Target: the type IV pilus biogenesis protein PilM, from Enterobacteriaceae.

Target sequence: MQNQLPQQARQTLAYVSALNDWRYDHPLQNGTITASQLGIPFSGHLKNQVVSNRLWVWQPAKPGLFNALLAESGHSALTGQVRGRRLFDATNTDMQVTVPDAVPDGSLVCLN

Starting nanobody (VHH), numbered sequentially along the chain: QVQLVESGGGLVQAGGSLRLSCAASGFTDSIIIVYWYRQAPGKEREWVAAIFLVYDSTRYADSVKGRFTISRDNAKNTVYLQMNSLKPEDTAVYYCNVRTSRRSEDGYSYWGQGTQVTVSA

Predicted complex (target, then binder):
Amino acid sequence: MQNQLPQQARQTLAYVSALNDWRYDHPLQNGTITASQLGIPFSGHLKNQVVSNRLWVWQPAKPGLFNALLAESGHSALTGQVRGRRLFDATNTDMQVTVPDAVPDGSLVCLN
Amino acid sequence: QVQLVESGGGLVQAGGSLRLSCAASGFTDSIIIVYWYRQAPGKEREWVAAIFLVYDSTRYADSVKGRFTISRDNAKNTVYLQMNSLKPEDTAVYYCNVRTSRRSEDGYSYWGQGTQVTVSA
């Protein structure tokens, strides 16, 4: 149990990295990048969407995952949780972004 | 402080084999992906293989599937590219490239210096 959150955070960050590496070679203004395009069997709870050339990655929140993402990324990832279609950072401050319609309330989001 | 050192390149006849190594040292963040790329003279750098360390999964470019195998040795903090059934078109400088868990400034993939592979007909 003690390795679940850090491992899930590293898996999330690997997903983000793989998506950005794919996007470098395959420009995409809007759409979803599929697991078959990436060639990696990522878990189905990780979702992505590109909206106006910006990558959104999200997953269901769970206790400790937000903090694990911050720790594993060295606080370099723009991470927030959705409330009222807005992102709130770890200090509960409004990040002043509105999430795409596909992102469920309560989701944990990595911006790119 | 952070170093990636490729080794194992050389001259080999078509049909032969080489094993490349990418040794990593000095990293404070977790390495989460290791890529191999190659660049032939006058061509764009192209992706060859990837290992996704947190998933224990690998990917290969179509041009190398079935001939190349990427693997790791965590005890030595080293990733390998085993290249079999080599062809003249595999001639290139081979680079390893890593992604860490820290999302760093300036598109922070770490690159090695490269190792030359030359496959003679």
């Amino acid at each position: 149990m003690q390795n679940q959150l850090p491992q899930q955070a590293r898996q999330t960050l690997a997903y983000v990295s793989a998506l950005n590496d794919w996007r470098y070679d395959h420009p995409l203004q809007n759409g979803t990048i599929t697991a078959s395009q990436l060639g990696i069997p990522f878990s189905g709870h990780l979702k992505n969407q590109v909206v106006s050339n910006r990558l959104w990655v999200w997953q269901p929140a769970k206790p400790g995952l937000f903090n694990a993402l911050l720790a594993e990324s060295g606080h370099s990832a723009l991470t927030g949780q959705v409330r009222g279609r807005r992102l709130f950072d770890a200090t509960n401050t409004d990040m002043q972004v509105t999430v795409p319609d596909a992102v469920p309330d309560g989701s944990l989001v990595c911006l790119n | 402080q952070v170093q990636l050192v490729e080794s194992g390149g050389g001259l080999v006849q078509a049909g032969g084999s080489l094993r490349l190594s990418c040794a990593a040292s000095g990293f404070t963040d977790s390495i989460i992906i290791v890529y191999w790329y190659r660049q032939a003279p006058g061509k764009e750098r192209e992706w060859v293989a990837a290992i996704f360390l947190v998933y224990d999964s690998t990917r290969y470019a179509d041009s190398v599937k079935g001939r190349f195998t990427i693997s790791r040795d965590n005890a030595k903090n080293t990733v390998y590219l085993q290249m079999n059934s080599l062809k003249p078109e595999d001639t290139a400088v081979y680079y390893c490239n890593v992604r860490t868990s820290r999302r760093s400034e300036d598109g922070y993939s770490y690159w090695g210096q490269g190792t030359q592979v030359t496959v003679s007909a």

All structures and outcomes came from comparing computed predictions of the complex, and none was measured.

## Variant 1

The predicted outcome of S101->N/S104->Q, in CDR3, was a far less stable complex than the starting design formed. Binder S101 had hydrogen-bonded to the backbone of target E72, while S104 only grazed target S76. With both serines enlarged to amides, the binder could not be placed reliably, and neither mutation could be blamed alone. The starting design remained the current lead.

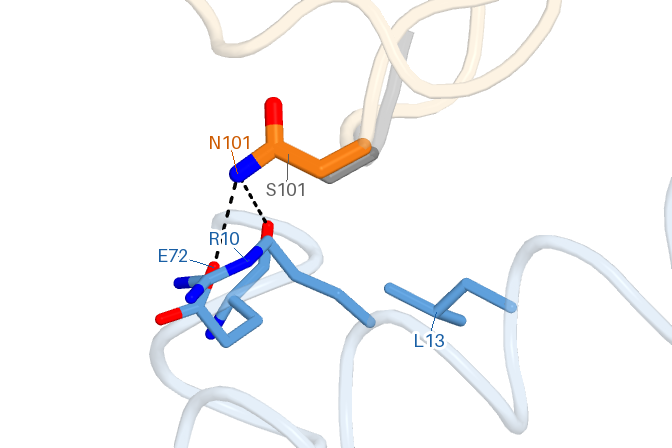
S101->N near target R10, L13 and E72, with the old side chain in gray, the new one in orange and target residues in blue. Here and below, any dashes link polar atoms that lie close in one sampled model; the text counts only contacts that most of the models share.

## Variant 2

With Y55->N, in CDR2, the binder likely ranked far below the current lead. The tyrosine had hydrogen-bonded to the backbone of target Q11 and rested against target Q11 and F42. Asparagine, probably too short to replace those contacts, left the binding mode uncertain and was dropped.

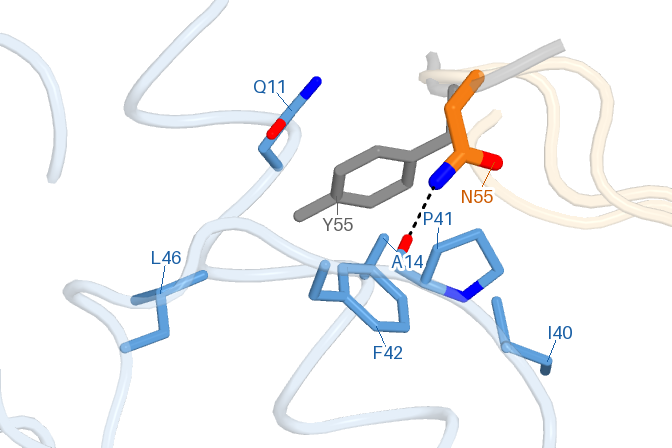
Y55->N beside target Q11, I40 and F42.

## Variant 3

Given I32->L, in CDR1, the variant was expected to surpass the current lead in binding PilM. Leucine lay against the same helical target residues as isoleucine: R10, L13 and A14. Elsewhere, binder Y55 gained contact with target I40, and binder I33 lost contact with target A14. Moving the side-chain branch outward may have improved the fit against the helix. This variant became the current lead.

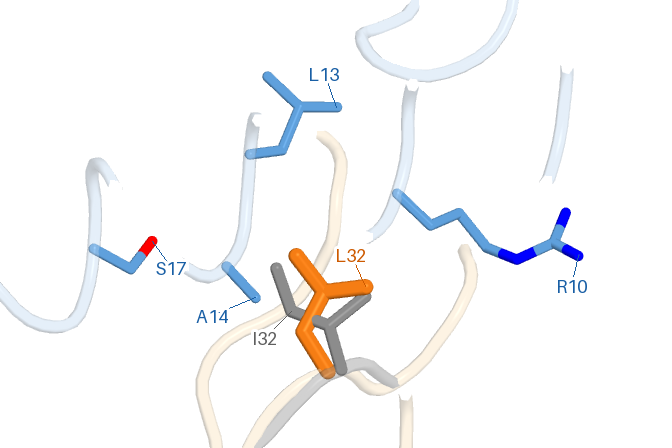
I32->L against target R10, L13, A14 and S17.

## Variant 4

I33->Y, in CDR1, was predicted to destabilize the complex severely. The isoleucine had sat against target S17 and A18, small helical residues that probably left little room for an aromatic ring. No dependable arrangement emerged for the mutant, so I33 was kept.

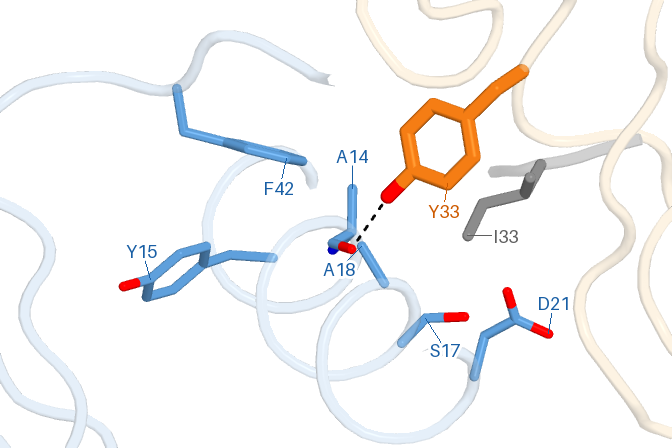
I33->Y near target A14, S17, A18 and D21.

## Variant 5

With S30->Y/Y35->F, both in CDR1, predicted binding fell far below that of the current lead. Binder S30 had touched target R10, and binder Y35 had leaned on and hydrogen-bonded to target D21. The variant had no clear placement and was discarded. Either the added bulk at 30 or the missing hydroxyl at 35 could have been responsible.

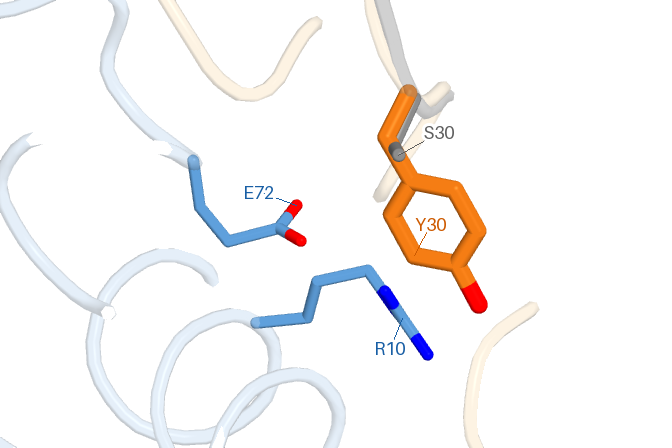
S30->Y near target R10 and E72, overlaid on the earlier design's pose.

## Variant 6

Given L32->S, the variant was expected to fall short of the current lead in binding. Serine held no lasting contact where leucine had covered target R10, L13 and A14, and the binder adopted a different pose. This suggested that the CDR1 position needed a sizeable nonpolar side chain, and L32 stayed.

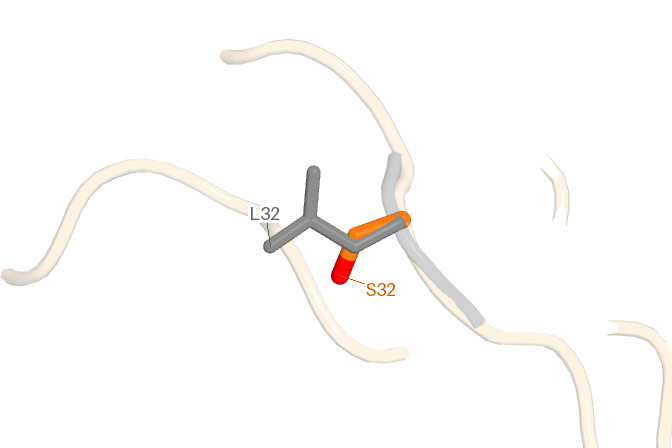
L32->S, with the old binder overlaid on the new pose and no target residue close enough to draw.

## Variant 7

The computed outcome of R99->F/R102->K, in CDR3, was a greatly destabilized complex. Binder R99 had formed a salt bridge with target D21, and R102 had lain along target S73 and G74. The variant could not be positioned with confidence and was set aside. Losing the charge pair was a plausible cause, although the lysine's effect was not separated from it.

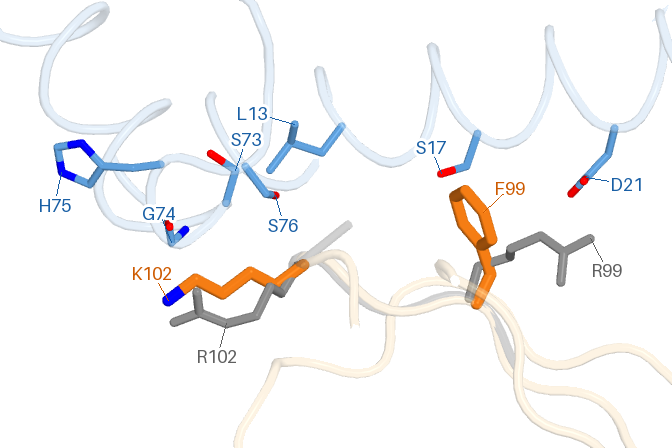
R99->F/R102->K near target S17, D21, S73 and G74, overlaid on the earlier pose.

## Variant 8

With R59->K/R99->M, the binder likely ranked far beneath the current lead. In CDR2, R59 had hydrogen-bonded to the backbone of target L38 and contacted target G39 and I40. Lysine offered the same charge with less reach, while methionine could not preserve the salt bridge to target D21. No trustworthy pose resulted, and both arginines were retained.

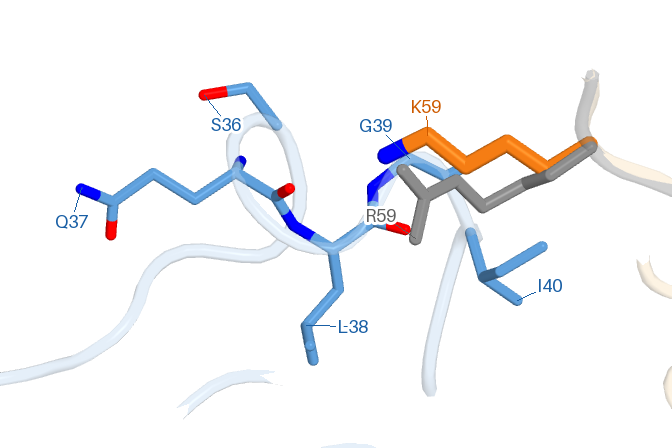
R59->K beside target L38, G39 and I40, overlaid on the earlier pose.

## Variant 9

Given T58->S/S101->Y, the variant was expected to bind less well than the current lead. Position 58, in CDR2, had no stable target contact before or after. Binder Y101 traded the hydrogen bond to the target E72 backbone for packing against target L13, V16, S73 and A77, and binder R102 lost contact with target S73. The new packing apparently did not offset the other changes, and the pair was dropped.

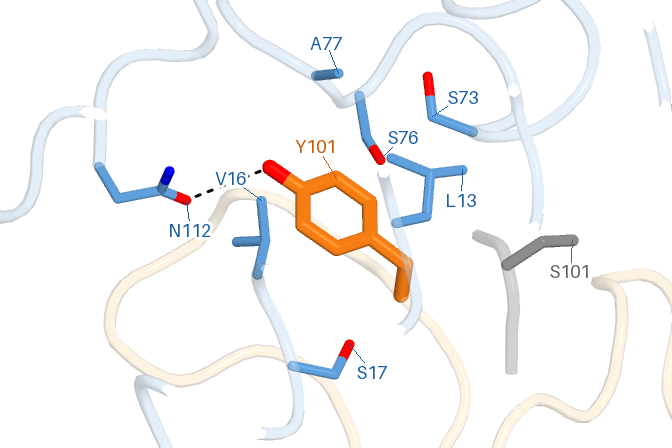
S101->Y among target L13, V16, S73 and A77.

## Variant 10

T100->R/R102->N, in CDR3, was predicted to stabilize the complex. Neither residue at position 100 engaged the target consistently. Binder N102 kept the contact with target S73 but not G74, and binder S104 gained a backbone hydrogen bond to target S76. The loop may have settled more favorably, though neither mutation could be credited alone. Both joined L32 in the current lead.

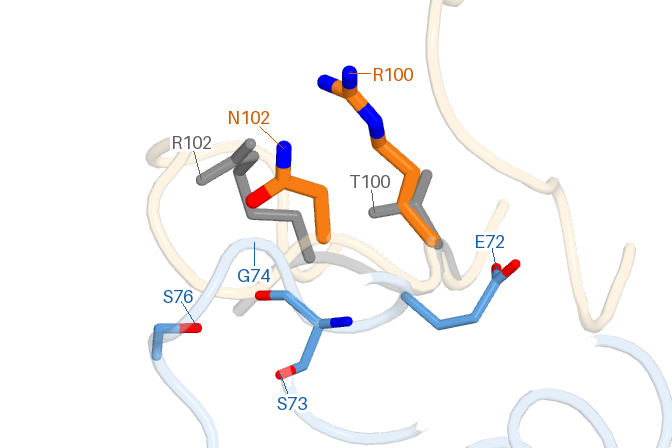
T100->R/R102->N with target E72, S73, G74 and S76.

## Variant 11

With S101->Q, the binder likely ranked far below the current lead. Serine had supplied a short hydrogen-bonding link from CDR3 to the target E72 backbone. Glutamine, although also polar, gave no convincing placement and was rejected. The position therefore seemed to depend on serine's particular geometry more than on polarity alone.

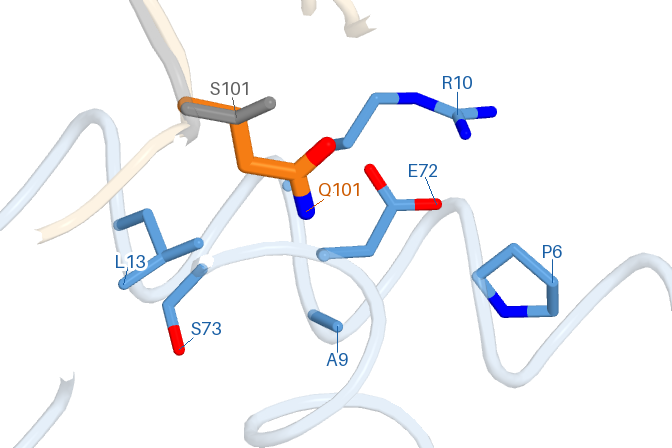
S101->Q near target R10, L13, E72 and S73, overlaid on the earlier pose.

## Variant 12

Given R99->Y/N102->Q, binding was expected to fall far short of the current lead's. Binder R99 had touched target S17 and paired with target D21, while N102 had met target S73. The pose became uncertain, and the variant was discarded. The lost positive charge was again a suspect, but the longer amide at 102 could have contributed.

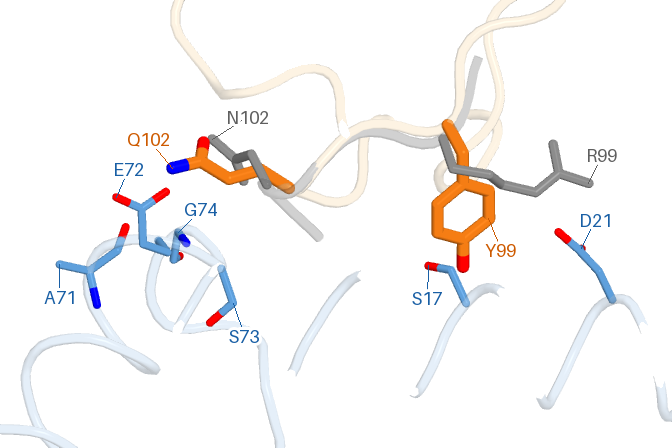
R99->Y/N102->Q near target S17, D21 and S73, overlaid on the earlier pose.

## Variant 13

The modelled outcome of F52->L/S104->E was a much less stable complex. In CDR2, F52 had spanned target A18 and I40, whereas leucine reached only I40. In CDR3, E104 merely brushed target S76, without the backbone hydrogen bond that S104 had made. Either loss might have mattered, and neither mutation was kept.

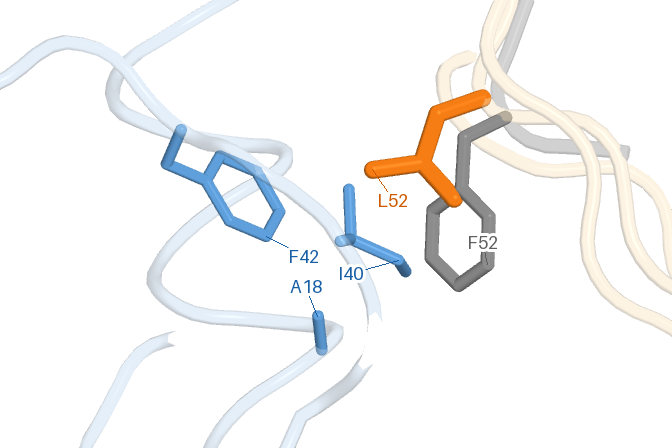
F52->L beside target A18, I40 and F42.

## Variant 14

With Y55->F, the binder likely ranked below the current lead. The ring still contacted target Q11 but lost the hydrogen bond to its backbone, and it met target I40 in place of F42. Binder R59 also shifted its hydrogen bond from the backbone of target L38 to that of G39. The hydroxyl appeared to help position CDR2, so Y55 stayed.

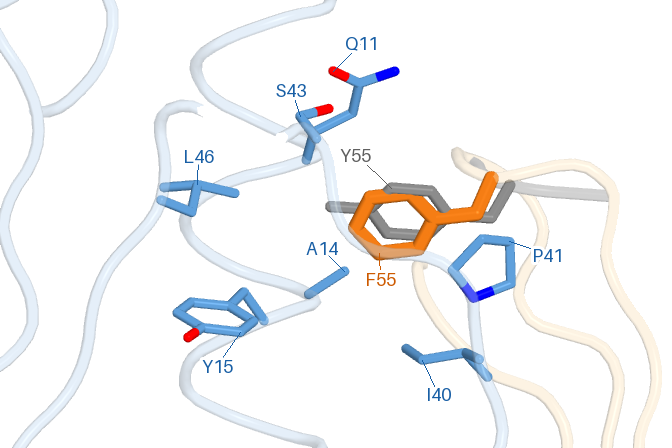
Y55->F near target Q11, Y15 and I40.

## Variant 15

Given I33->G/Y55->L, the variant was expected to bind far more weakly than the current lead. Glycine removed the CDR1 side chain that had covered target S17 and A18. Leucine removed the CDR2 ring that had met target Q11 and F42, along with its hydrogen-bonding hydroxyl. With both sites trimmed, no reliable binding mode remained, and the pair was dropped.

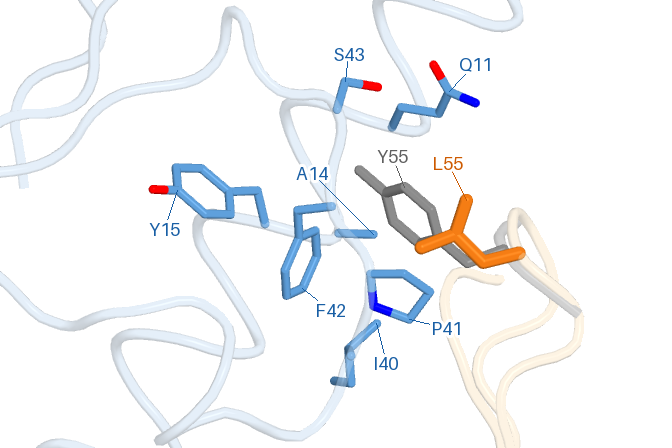
Y55->L near target Q11, I40 and F42, overlaid on the earlier pose.

## Variant 16

L32->M/S101->E was predicted to destabilize the complex greatly. A more flexible methionine replaced the leucine on target R10, L13 and A14. Glutamate replaced the serine bonded to the target E72 backbone, possibly bringing like charges together. The binder's placement was too uncertain to test that idea, and neither mutation was carried forward.

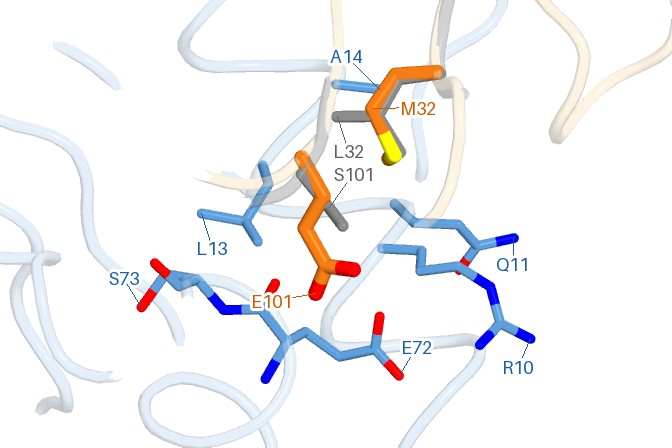
L32->M/S101->E near target R10, L13, A14 and E72, overlaid on the earlier pose.

## Variant 17

With V54->L, in CDR2, predicted binding dropped far below that of the current lead. Valine had fitted against target R10 and Q11, while the leucine variant found no well-defined pose. Since both side chains were nonpolar, extra length or altered branching was the likely problem. V54 was retained.

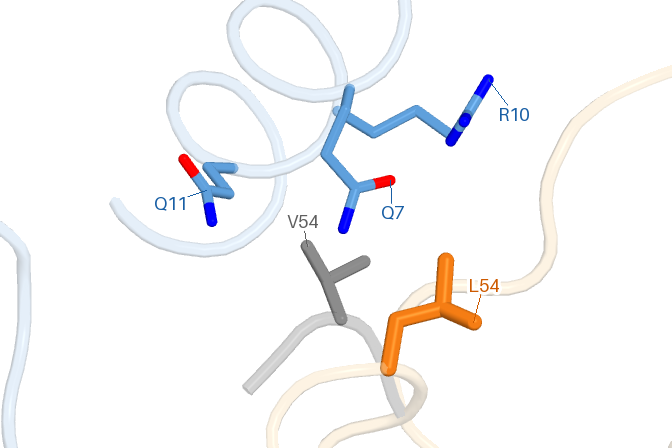
V54->L beside target Q7, R10 and Q11, overlaid on the earlier pose.

## Variant 18

Given R99->L/Y108->H, in CDR3, the variant was expected to trail the current lead in binding by a wide margin. Binder R99 had contacted target S17 and formed the salt bridge to D21, which binder Y108 only skimmed. The variant could not be placed dependably and was rejected. The old contacts pointed toward R99 as the greater loss, without proving it.

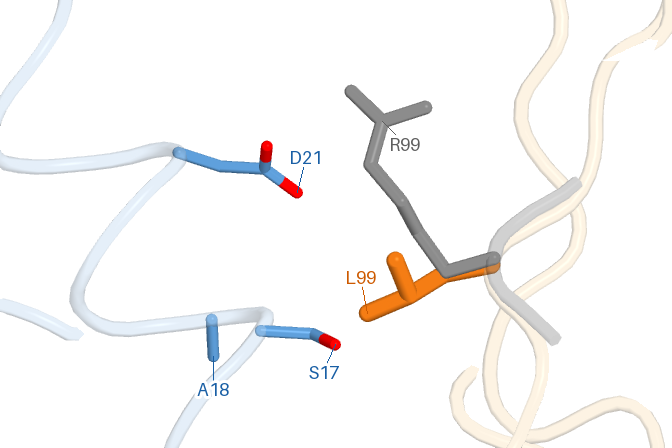
R99->L near target S17, A18 and D21, overlaid on the earlier pose.

## Variant 19

The predicted outcome of N102->H, in CDR3, was a less stable complex. Asparagine had touched only target S73, whereas histidine contacted target S73 and G74 and hydrogen-bonded to the backbones of target E72 and G74. However, binder S104 lost its backbone hydrogen bond to target S76. The local gains may have cost the neighboring loop its fit, and N102 was kept.

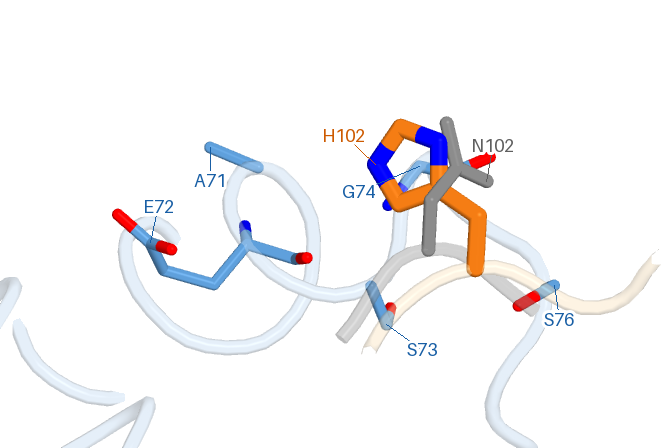
N102->H beside target E72, S73, G74 and S76.

## Final design

The best design overall was variant 10, carrying I32->L/T100->R/R102->N. It was predicted to bind far better than the starting design, with moderate confidence in the modelled interface.

Final sequence: QVQLVESGGGLVQAGGSLRLSCAASGFTDSILIVYWYRQAPGKEREWVAAIFLVYDSTRYADSVKGRFTISRDNAKNTVYLQMNSLKPEDTAVYYCNVRRSNRSEDGYSYWGQGTQVTVSA

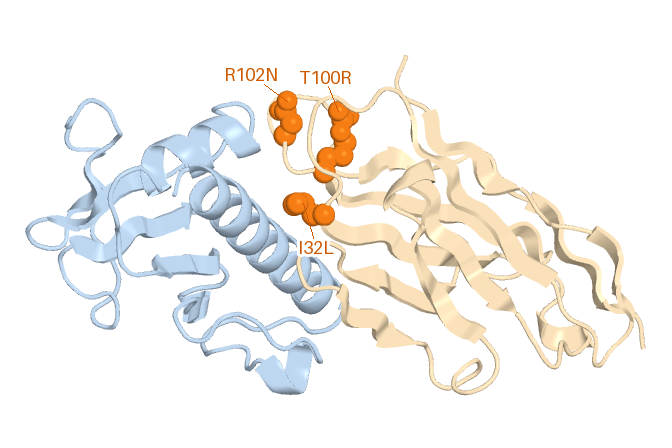
The whole final complex, with the target in pale blue, the binder in pale orange and the side chains that differ from the start as orange spheres.

## What PilM wants from a binder

Along the target helix from R10 to A18, the predictions favored closely fitted aliphatic side chains on the binder: leucine at 32, isoleucine at 33 and valine at 54. Shrinking 32 to serine, or enlarging 33 or 54, was unfavorable. Between that helix and the target's I40 to F42 loop, they favored binder Y55 with both its ring and its hydroxyl. Binder F52 and R59 also appeared useful there, although each was changed only alongside another residue.

At target D21, the favored designs offered a positive charge from R99 and a hydrogen bond from Y35. Every variant that replaced either was predicted to bind far worse, but each carried a second mutation, so their importance remained an inference.

Against target E72 to S76, the predictions favored small polar CDR3 residues, with serine at 101, asparagine at 102 (introduced together with R100) and a loop shape that let S104 hydrogen-bond to target S76. They argued against enlarging these residues simply to add contacts, since the variants with Y101 or H102 touched more of the target at those positions and still ranked lower.